# Mutations in a nanobody directed at a Chloroflexota cyclase

This site on a cyclase from Chloroflexota poses a mixed chemical problem. Nonpolar side chains lie among glutamates, serines and exposed backbone groups, spread over helix and strand, so a binder must cover greasy surface while giving the polar groups suitable partners. All structures and effects on binding here are computational judgments from a predicted interface, not measurements.

Target sequence (possibly a single domain): MDMYVIARLKSSYENWEDFFNSDPLSRSNFCDAEKTKTGKIGERSAFIALFDVDERKLSEHLSNNIFEEAYEPYVEAHEIYGLNPTFRLN

Starting nanobody (VHH): QVQLQESGGGLVQAGGSLRLTCALSERFFSLLGLGWFRQPPGKEREFVASLNPAGTRAHYTDSVKGRFTISRDNAENTLYLQMNSLKTEDTAVYYCAAIYFRESRRAEEYQYWGQGTQVTVSS

Predicted structure:
């Protein structure tokens, strides 16, 4: 399934983007990493679109302290939304 | 977006037990870190327990260790707090709270909160 994430950042978007592009979570383990899209929505806000997400694998992956520790300096909070690309008629 | 509803509070004698339940309306429940906090009468809200998204790492405040157990049921979108050997100092309003991707002992890090359920422990 597809997932839309808004991240509230502890520092600049550009600093977070460098971190995110280093692929600290090894995104191919839980999604189609080549389809991932990011965007700046504010100085301290990032948009992330994840595609073909396996929610169980993501949950297991994020429960590893190593990965949690990696993003903790950059991200204050996340908000998650489900995307359904087949329902874009409105 | 995330709605939380506590239940299971009430009046109980010291030494007794209660099980608090927090039902969440969240499609991505398995990605939430979860916590219980409490506010004793006339005091600030304080940390009780937290649980990571996978349910494999729990933390407790010292005064409840060995007596309270935090758990989750990802199939039912439900968080629990089993409270045994209750003491009068456990009297408080209990709140469940949620944040995506991690757990924390700090109340200010949690994004979503329930309205609270009263627990009263009589001597």
């Amino acid at each position: 399934m597809d997932m839309y994430v808004i991240a509230r950042l502890k520092s600049s978007y550009e600093n977070w983007e460098d971190f995110f592009n280093s692929d600290p979570l090894s995104r191919s383990n839980f999604c189609d990493a080549e389809k991932t899209k990011t965007g700046k929505i504010g100085e301290r806000s990032a948009f992330i679109a994840l595609f073909d997400v396996d929610e169980r694998k993501l949950s297991e992956h994020l429960s590893n302290n190593i990965f949690e520790e990696a993003y903790e300096p950059y991200v204050e909070a996340h908000e998650i939304y489900g995307l359904n690309p087949t329902f874009r008629l409105n | 977006q995330v709605q939380l509803q506590e239940s299971g509070g009430g009046l109980v004698q010291a030494g007794g037990s209660l099980r608090l339940t927090c039902a969440l309306s969240e499609r991505f429940f398995s990605l939430l870190g979860l916590g219980w906090f409490r506010q004793p009468p006339g005091k600030e809200r304080e940390f009780v327990a937290s649980l990571n998204p996978a349910g494999t790492r729990a933390h407790y405040t010292d005064s409840v260790k060995g007596r309270f157990t935090i758990s989750r049921d990802n199939a039912e979108n439900t968080l629990y707090l089993q409270m045994n050997s209750l003491k009068t100092e456990d009297t408080a309003v209990y709140y469940c709270a949620a944040i995506y991707f991690r757990e924390s002992r700090r109340a200010e890090e949690y994004q979503y909160w329930g309205q609270g359920t009263q627990v009263t422990v009589s001597s």

Numbering is sequential along each chain and follows no antibody scheme. All mutations are in the binder, and each candidate is compared with the incumbent, the best design up to that point.

In the starting model, binder F28 and L31 of CDR1 cover a nonpolar patch around target M3 and I80, while R27 and S30 engage target E55. CDR2 meets the target helices at S63, N65 and E68. CDR3 lies against the target strand that includes E76 to I80.

## R102G

The predicted verdict on R102G is an impaired binder. In the incumbent, R102 of CDR3 hydrogen-bonds to the backbone of target E76, whereas the glycine variant cannot be placed reliably on the target. Glycine removes the side chain and adds loop flexibility, and either effect could be responsible. R102 stays.

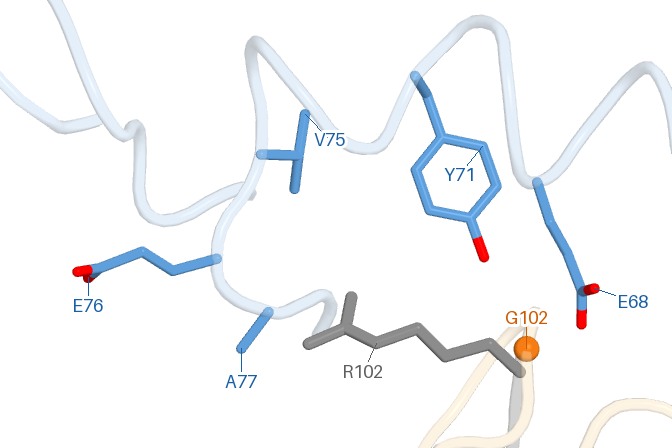
R102G near target Y71, E76 and A77, with the old side chain gray, the new one orange and target residues blue. Dashes in these pictures mark polar contacts in a single prediction; the text counts only contacts that most of the models share.

## F101Y

With F101Y, predicted binding goes down. F101, also in CDR3, rests against target L62, H78 and I80, and the tyrosine variant has no well-defined binding mode. The only addition is a hydroxyl at the ring tip, which suggests that this partly nonpolar recess lacks room or a partner for it at that depth. The mutation is dropped.

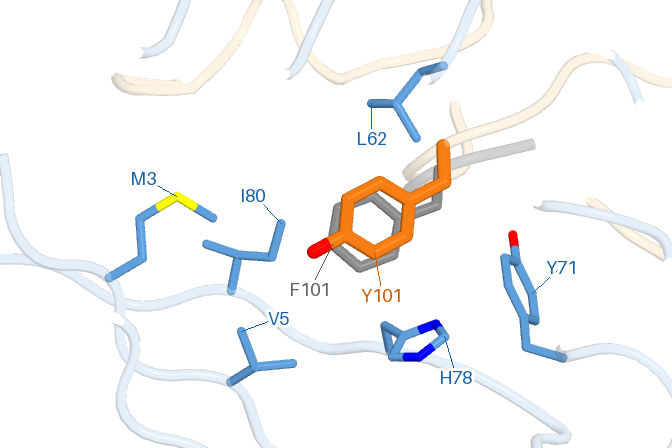
F101Y among target L62, Y71, H78 and I80.

## R27K/S30N

As a variant of the incumbent, R27K/S30N is predicted to be a weaker binder. In CDR1, R27 touches target M1 and forms a salt bridge with E55, while S30 hydrogen-bonds to E55 and, through its backbone, to target S59. The variant's position on the target is uncertain. Lysine keeps the charge and asparagine the polarity, but both alter hydrogen-bond geometry. Their effects cannot be separated, and neither is kept.

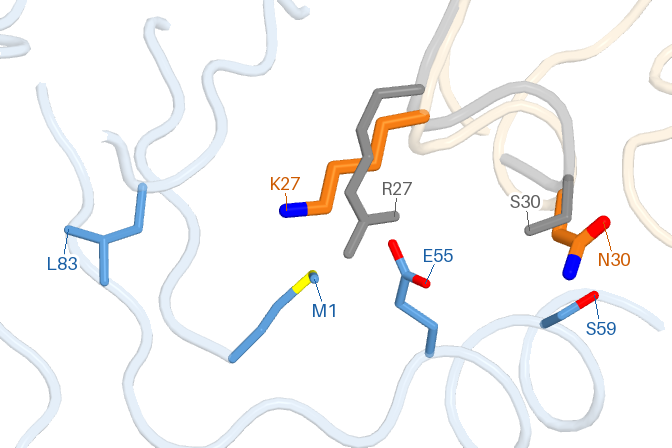
R27K and S30N beside target M1, E55 and S59.

## F101Y/Q111E

If F101Y/Q111E is made, the binder is expected to bind worse. Q111 of CDR3 hydrogen-bonds to the backbone of target H78. Glutamate cannot donate such a bond and brings negative charge to an acidic strand. No dependable complex emerges, but F101Y alone already has that effect, so the cost of Q111E is unknown. The incumbent stands.

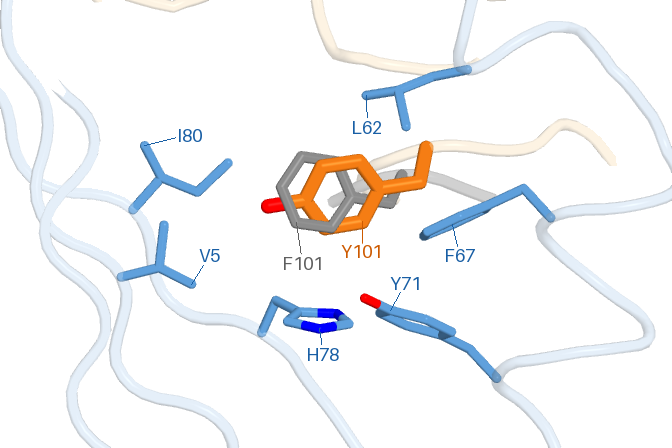
The F101Y mutation of this pair, near target L62, F67, Y71 and H78.

## Y112G

After Y112G, the binder is predicted to bind about as before. Y112 of CDR3 only grazes target E79, and glycine makes no lasting contact, so the ring appears peripheral. Elsewhere, binder R57 gains a hydrogen bond to the backbone of target S63, and binder R27 loses its salt bridge with target E55. With no clear advantage, the mutation is not adopted.

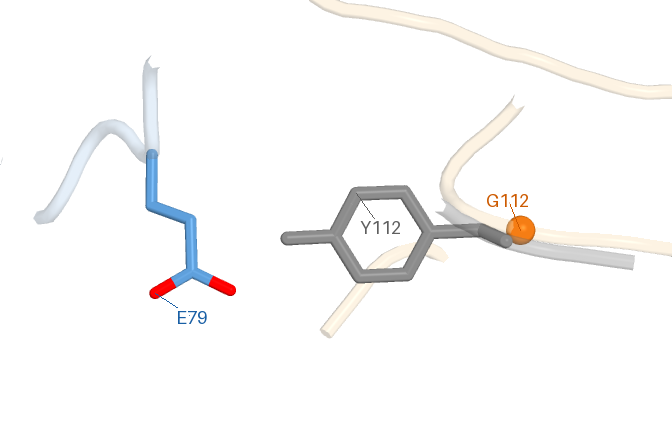
Y112G next to target E79.

## F101V

Of the incumbent and the F101V variant, the better predicted binder is the variant. Valine keeps the contacts with target L62 and H78, gives up I80 and adds Y71. Its neighbor in the binder, Y100, gains a hydrogen bond to the backbone of target I80. A compact, β-branched side chain plausibly lets CDR3 settle more snugly against the strand. F101V is carried forward.

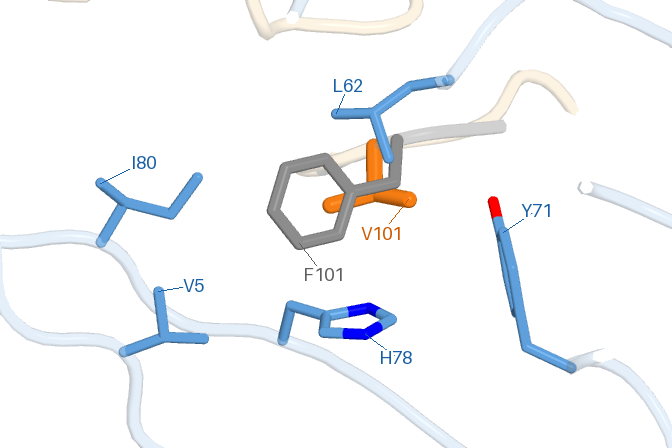
F101V among target L62, Y71, H78 and I80.

## Y100V

For Y100V, the computed verdict is a severely impaired binder. Y100 of CDR3 lies across target H78, E79 and I80 in addition to making its new hydrogen bond. With valine, the model finds no convincing placement. A short side chain probably cannot cover this stretch of strand as a flat ring does. Y100 is retained.

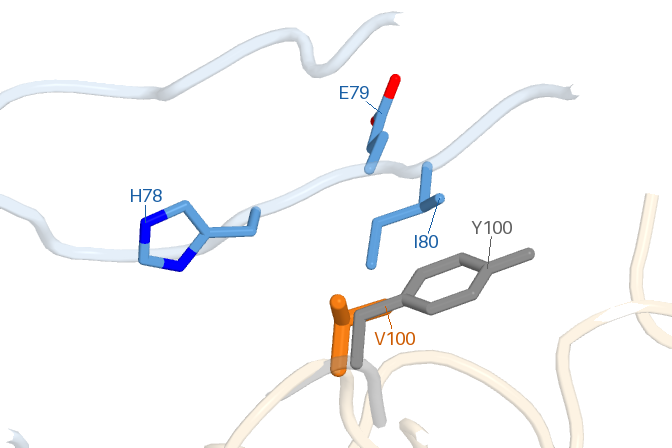
Y100V over target H78, E79 and I80.

## A54F

With A54F, predicted binding stays put. The backbone of this CDR2 residue hydrogen-bonds to target S63 before and after the mutation. The ring adds contacts with target R56, S59 and E60, while binder R27 loses its salt bridge to target E55. These polar helix residues may offer little reward for hydrophobic bulk. A54 remains.

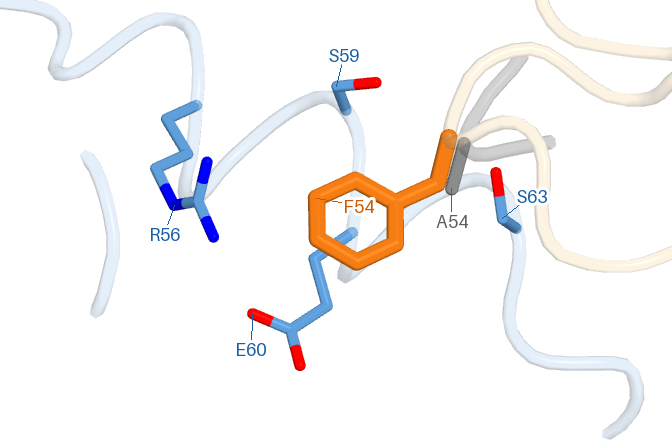
A54F against target R56, S59, E60 and S63.

## Y100F

Relative to the incumbent, Y100F is predicted to be an about equally effective binder. Phenylalanine covers target H78, E79 and I80 as tyrosine does, although the hydrogen bond to the I80 backbone disappears, as does the salt bridge from binder R27. Taken with the valine result, this suggests that the ring matters more than the hydroxyl. The incumbent keeps tyrosine.

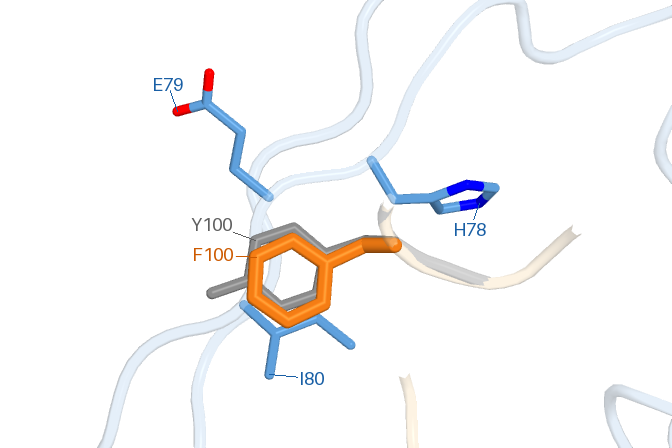
Y100F over target H78, E79 and I80.

## N52S/V101T

If N52S/V101T is made, the binder is expected to bind better. In CDR2, serine preserves the contact of N52 with target S63 and adds a hydrogen bond to it. Threonine, close to valine in shape, still packs against target L62 and H78 and now hydrogen-bonds to Y71 and H78. Its hydroxyl sits near the backbone, where it apparently finds partners unavailable to that of Y101.

Elsewhere, binder L31 reaches target L62, the binder A54 backbone bonds to target S59, and binder R27 releases target M1 and E55. Neither mutation can be credited alone, and both pass into the new incumbent.

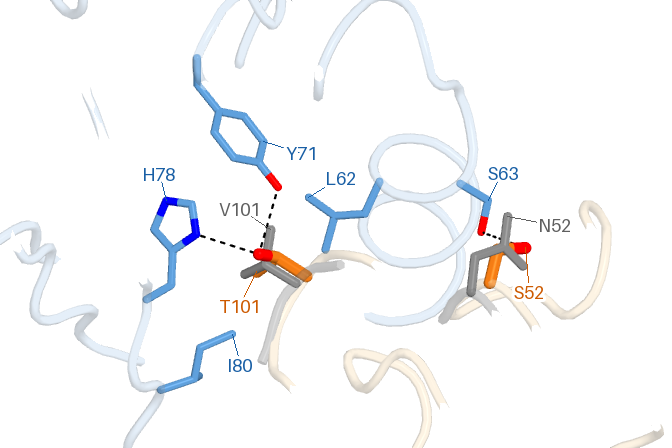
N52S and V101T with target L62, S63, Y71 and H78.

## R27K/S52G

After R27K/S52G, the binder is predicted to bind more loosely. Arginine and lysine at position 27 both merely brush target E55 and G82. Glycine at 52 forfeits the packing and hydrogen bond with target S63, and binder A54 loses its backbone bond to that residue while gaining contact with target S59. The weakened hold on S63 is the likelier cause, though it is not isolated. Both mutations are discarded.

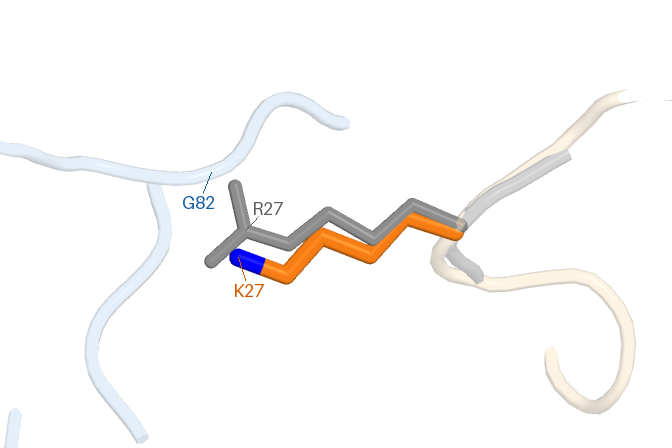
The R27K mutation of this pair, near target G82.

## L31I/A54P

Of the incumbent and L31I/A54P, the better predicted binder is the incumbent. Isoleucine in CDR1 keeps the contacts with target M3, L58, S59, L62 and I80 but loses E55. Proline, which has no backbone NH, rests against target S59 and S63 without the backbone hydrogen bonds that A54 makes to them.

Binder S30 also loses its bond to target S59, and binder S52 leaves target S63, which binder T56 now engages. Disrupted hydrogen bonding along the helix may explain the decline, but isoleucine could contribute. Neither mutation is kept.

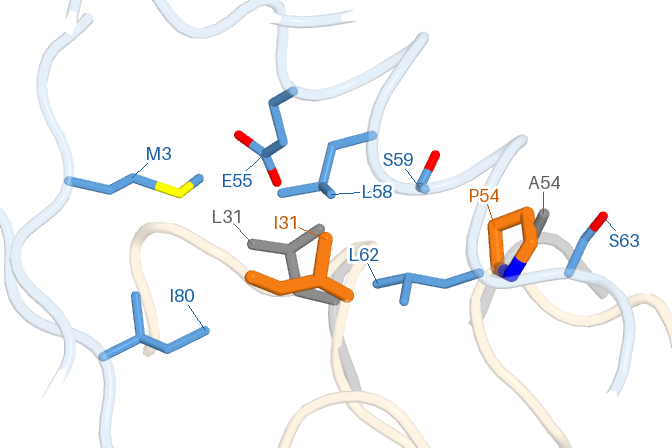
L31I and A54P along target M3, L58, S59, L62 and S63.

## T101L

The predicted verdict on T101L is a greatly impaired binder. Leucine cannot reproduce the side-chain hydrogen bonding of threonine near target Y71 and H78, and the complex becomes poorly defined. Polarity is unlikely to be the whole explanation, because valine is accommodated, and so is the larger phenylalanine of the starting design. Shape probably matters too, with leucine branching farther from the backbone than valine or threonine. T101 stays.

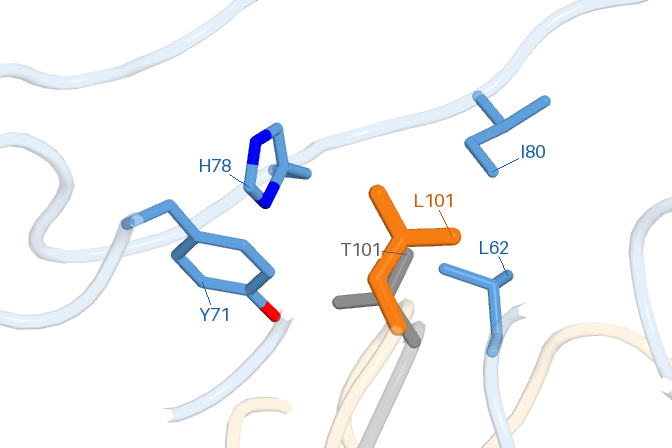
T101L among target L62, Y71, H78 and I80.

## Y100R

With Y100R, predicted binding falls steeply. The ring that covers target H78, E79 and I80 gives way to a flexible cation, and no reliable binding mode remains. Although arginine could in principle pair with E79, the result again points to a need for aromatic packing. The mutation is rejected.

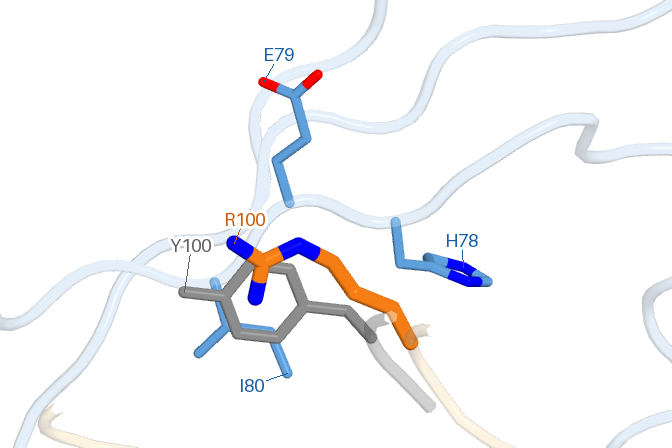
Y100R over target H78, E79 and I80.

## L31F/S52N

As a variant of the incumbent, L31F/S52N is a stronger predicted binder. Phenylalanine keeps the contacts of leucine with target M3, E55, L58, S59, L62 and I80 and extends to M1. Position 52 returns to asparagine, which touches target S63 without the hydrogen bond of serine. Binder S30 gains packing against target E55, and binder A54 loses its backbone bond to target S59.

Fuller coverage of the nonpolar patch is a reasonable explanation, although L31F is not tested alone. Both mutations are carried forward.

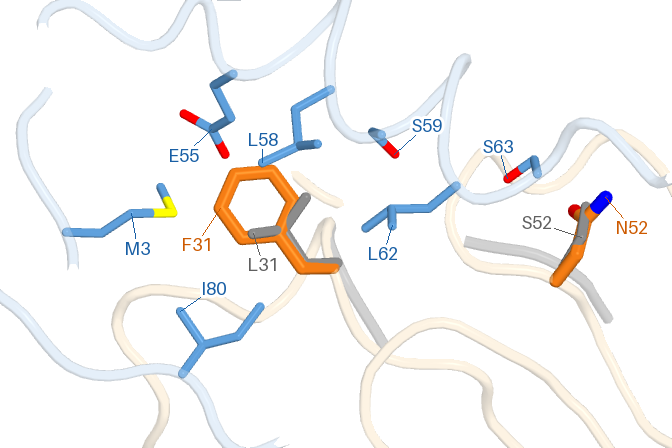
L31F and S52N with target M3, L58, L62, S63 and I80.

## R57Y/R102S

If R57Y/R102S is made, the binder is expected to bind far worse. R57 of CDR2 hydrogen-bonds to target N65 and the S63 backbone, and R102 to the backbone of target E76. Without them, the model cannot settle on a placement. Losing long, cationic donors on an acidic surface is a plausible cause, but the share of each mutation is unresolved. Both arginines stay.

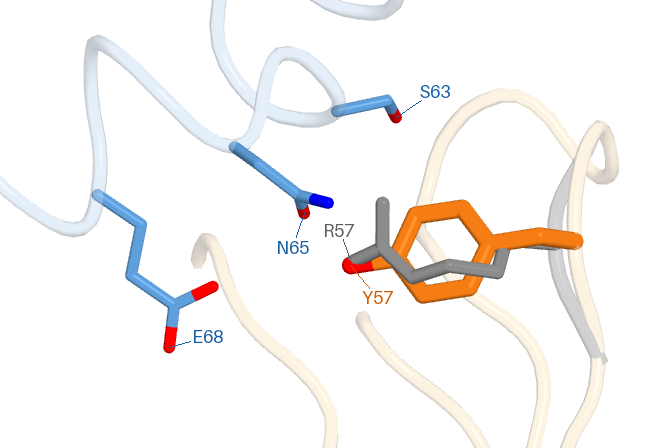
R57Y near target S63, N65 and E68, with the variant laid onto the earlier design's pose.

## Y100Q/T101L

After Y100Q/T101L, the binder is predicted to bind much more loosely. The pair removes the ring lying over target H78, E79 and I80 along with the threonine bonded to target Y71 and H78, and the variant has no trustworthy bound orientation. T101L is already very damaging alone, so the effect of glutamine cannot be read from this candidate. The incumbent is unchanged.

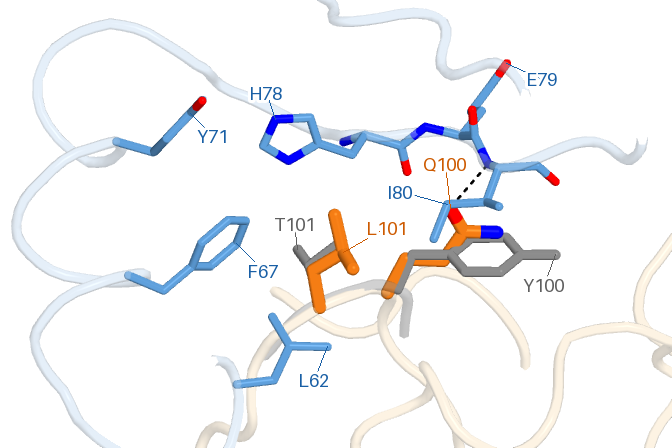
Y100Q and T101L near target L62, Y71, H78, E79 and I80.

## The resulting design

The best design overall is the incumbent established by L31F/S52N. Because position 52 has reverted, it differs from the start only by L31F/F101T. Its interface is modelled with confidence, and its predicted binding is far better than that of the starting nanobody.

Final sequence: QVQLQESGGGLVQAGGSLRLTCALSERFFSFLGLGWFRQPPGKEREFVASLNPAGTRAHYTDSVKGRFTISRDNAENTLYLQMNSLKTEDTAVYYCAAIYTRESRRAEEYQYWGQGTQVTVSS

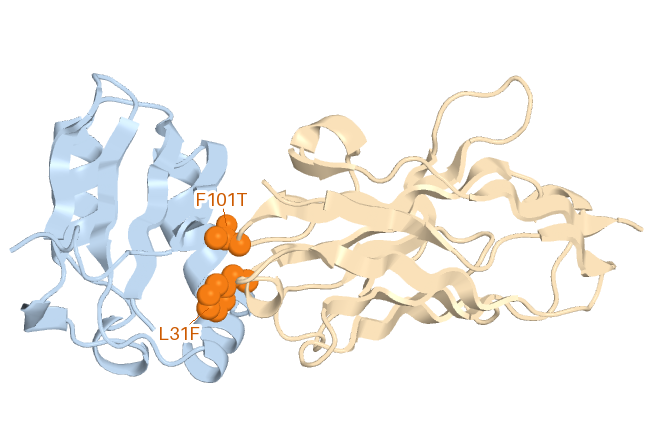
The whole final complex, with the target pale blue, the binder pale orange and side chains that differ from the start as orange spheres.

## What the target wants from a binder

The predictions favor an aromatic ring at binder position 100, either tyrosine or phenylalanine, lying over target H78 to I80. At 101 they favor a small β-branched residue, with threonine able to hydrogen-bond to target Y71 and H78. In CDR1, the best design covers the patch around target M1, M3 and I80 with F28 and F31, though neither ring is assessed in isolation.

Polar contacts surround this core. The predictions support keeping binder R102 against the target E76 backbone and, on evidence from paired mutations only, S30, A54 and R57 along the helices and a small polar residue at 52. Binder Y112 and the R27 salt bridge appear dispensable, and a ring at 54 brings no clear gain.

The clearest things to avoid are valine or arginine at 100, leucine or tyrosine at 101, and glycine at 102. Glycine at 52 and proline at 54 also warrant caution, since each occurs in a pair that loosens the modelled hold on the target helix.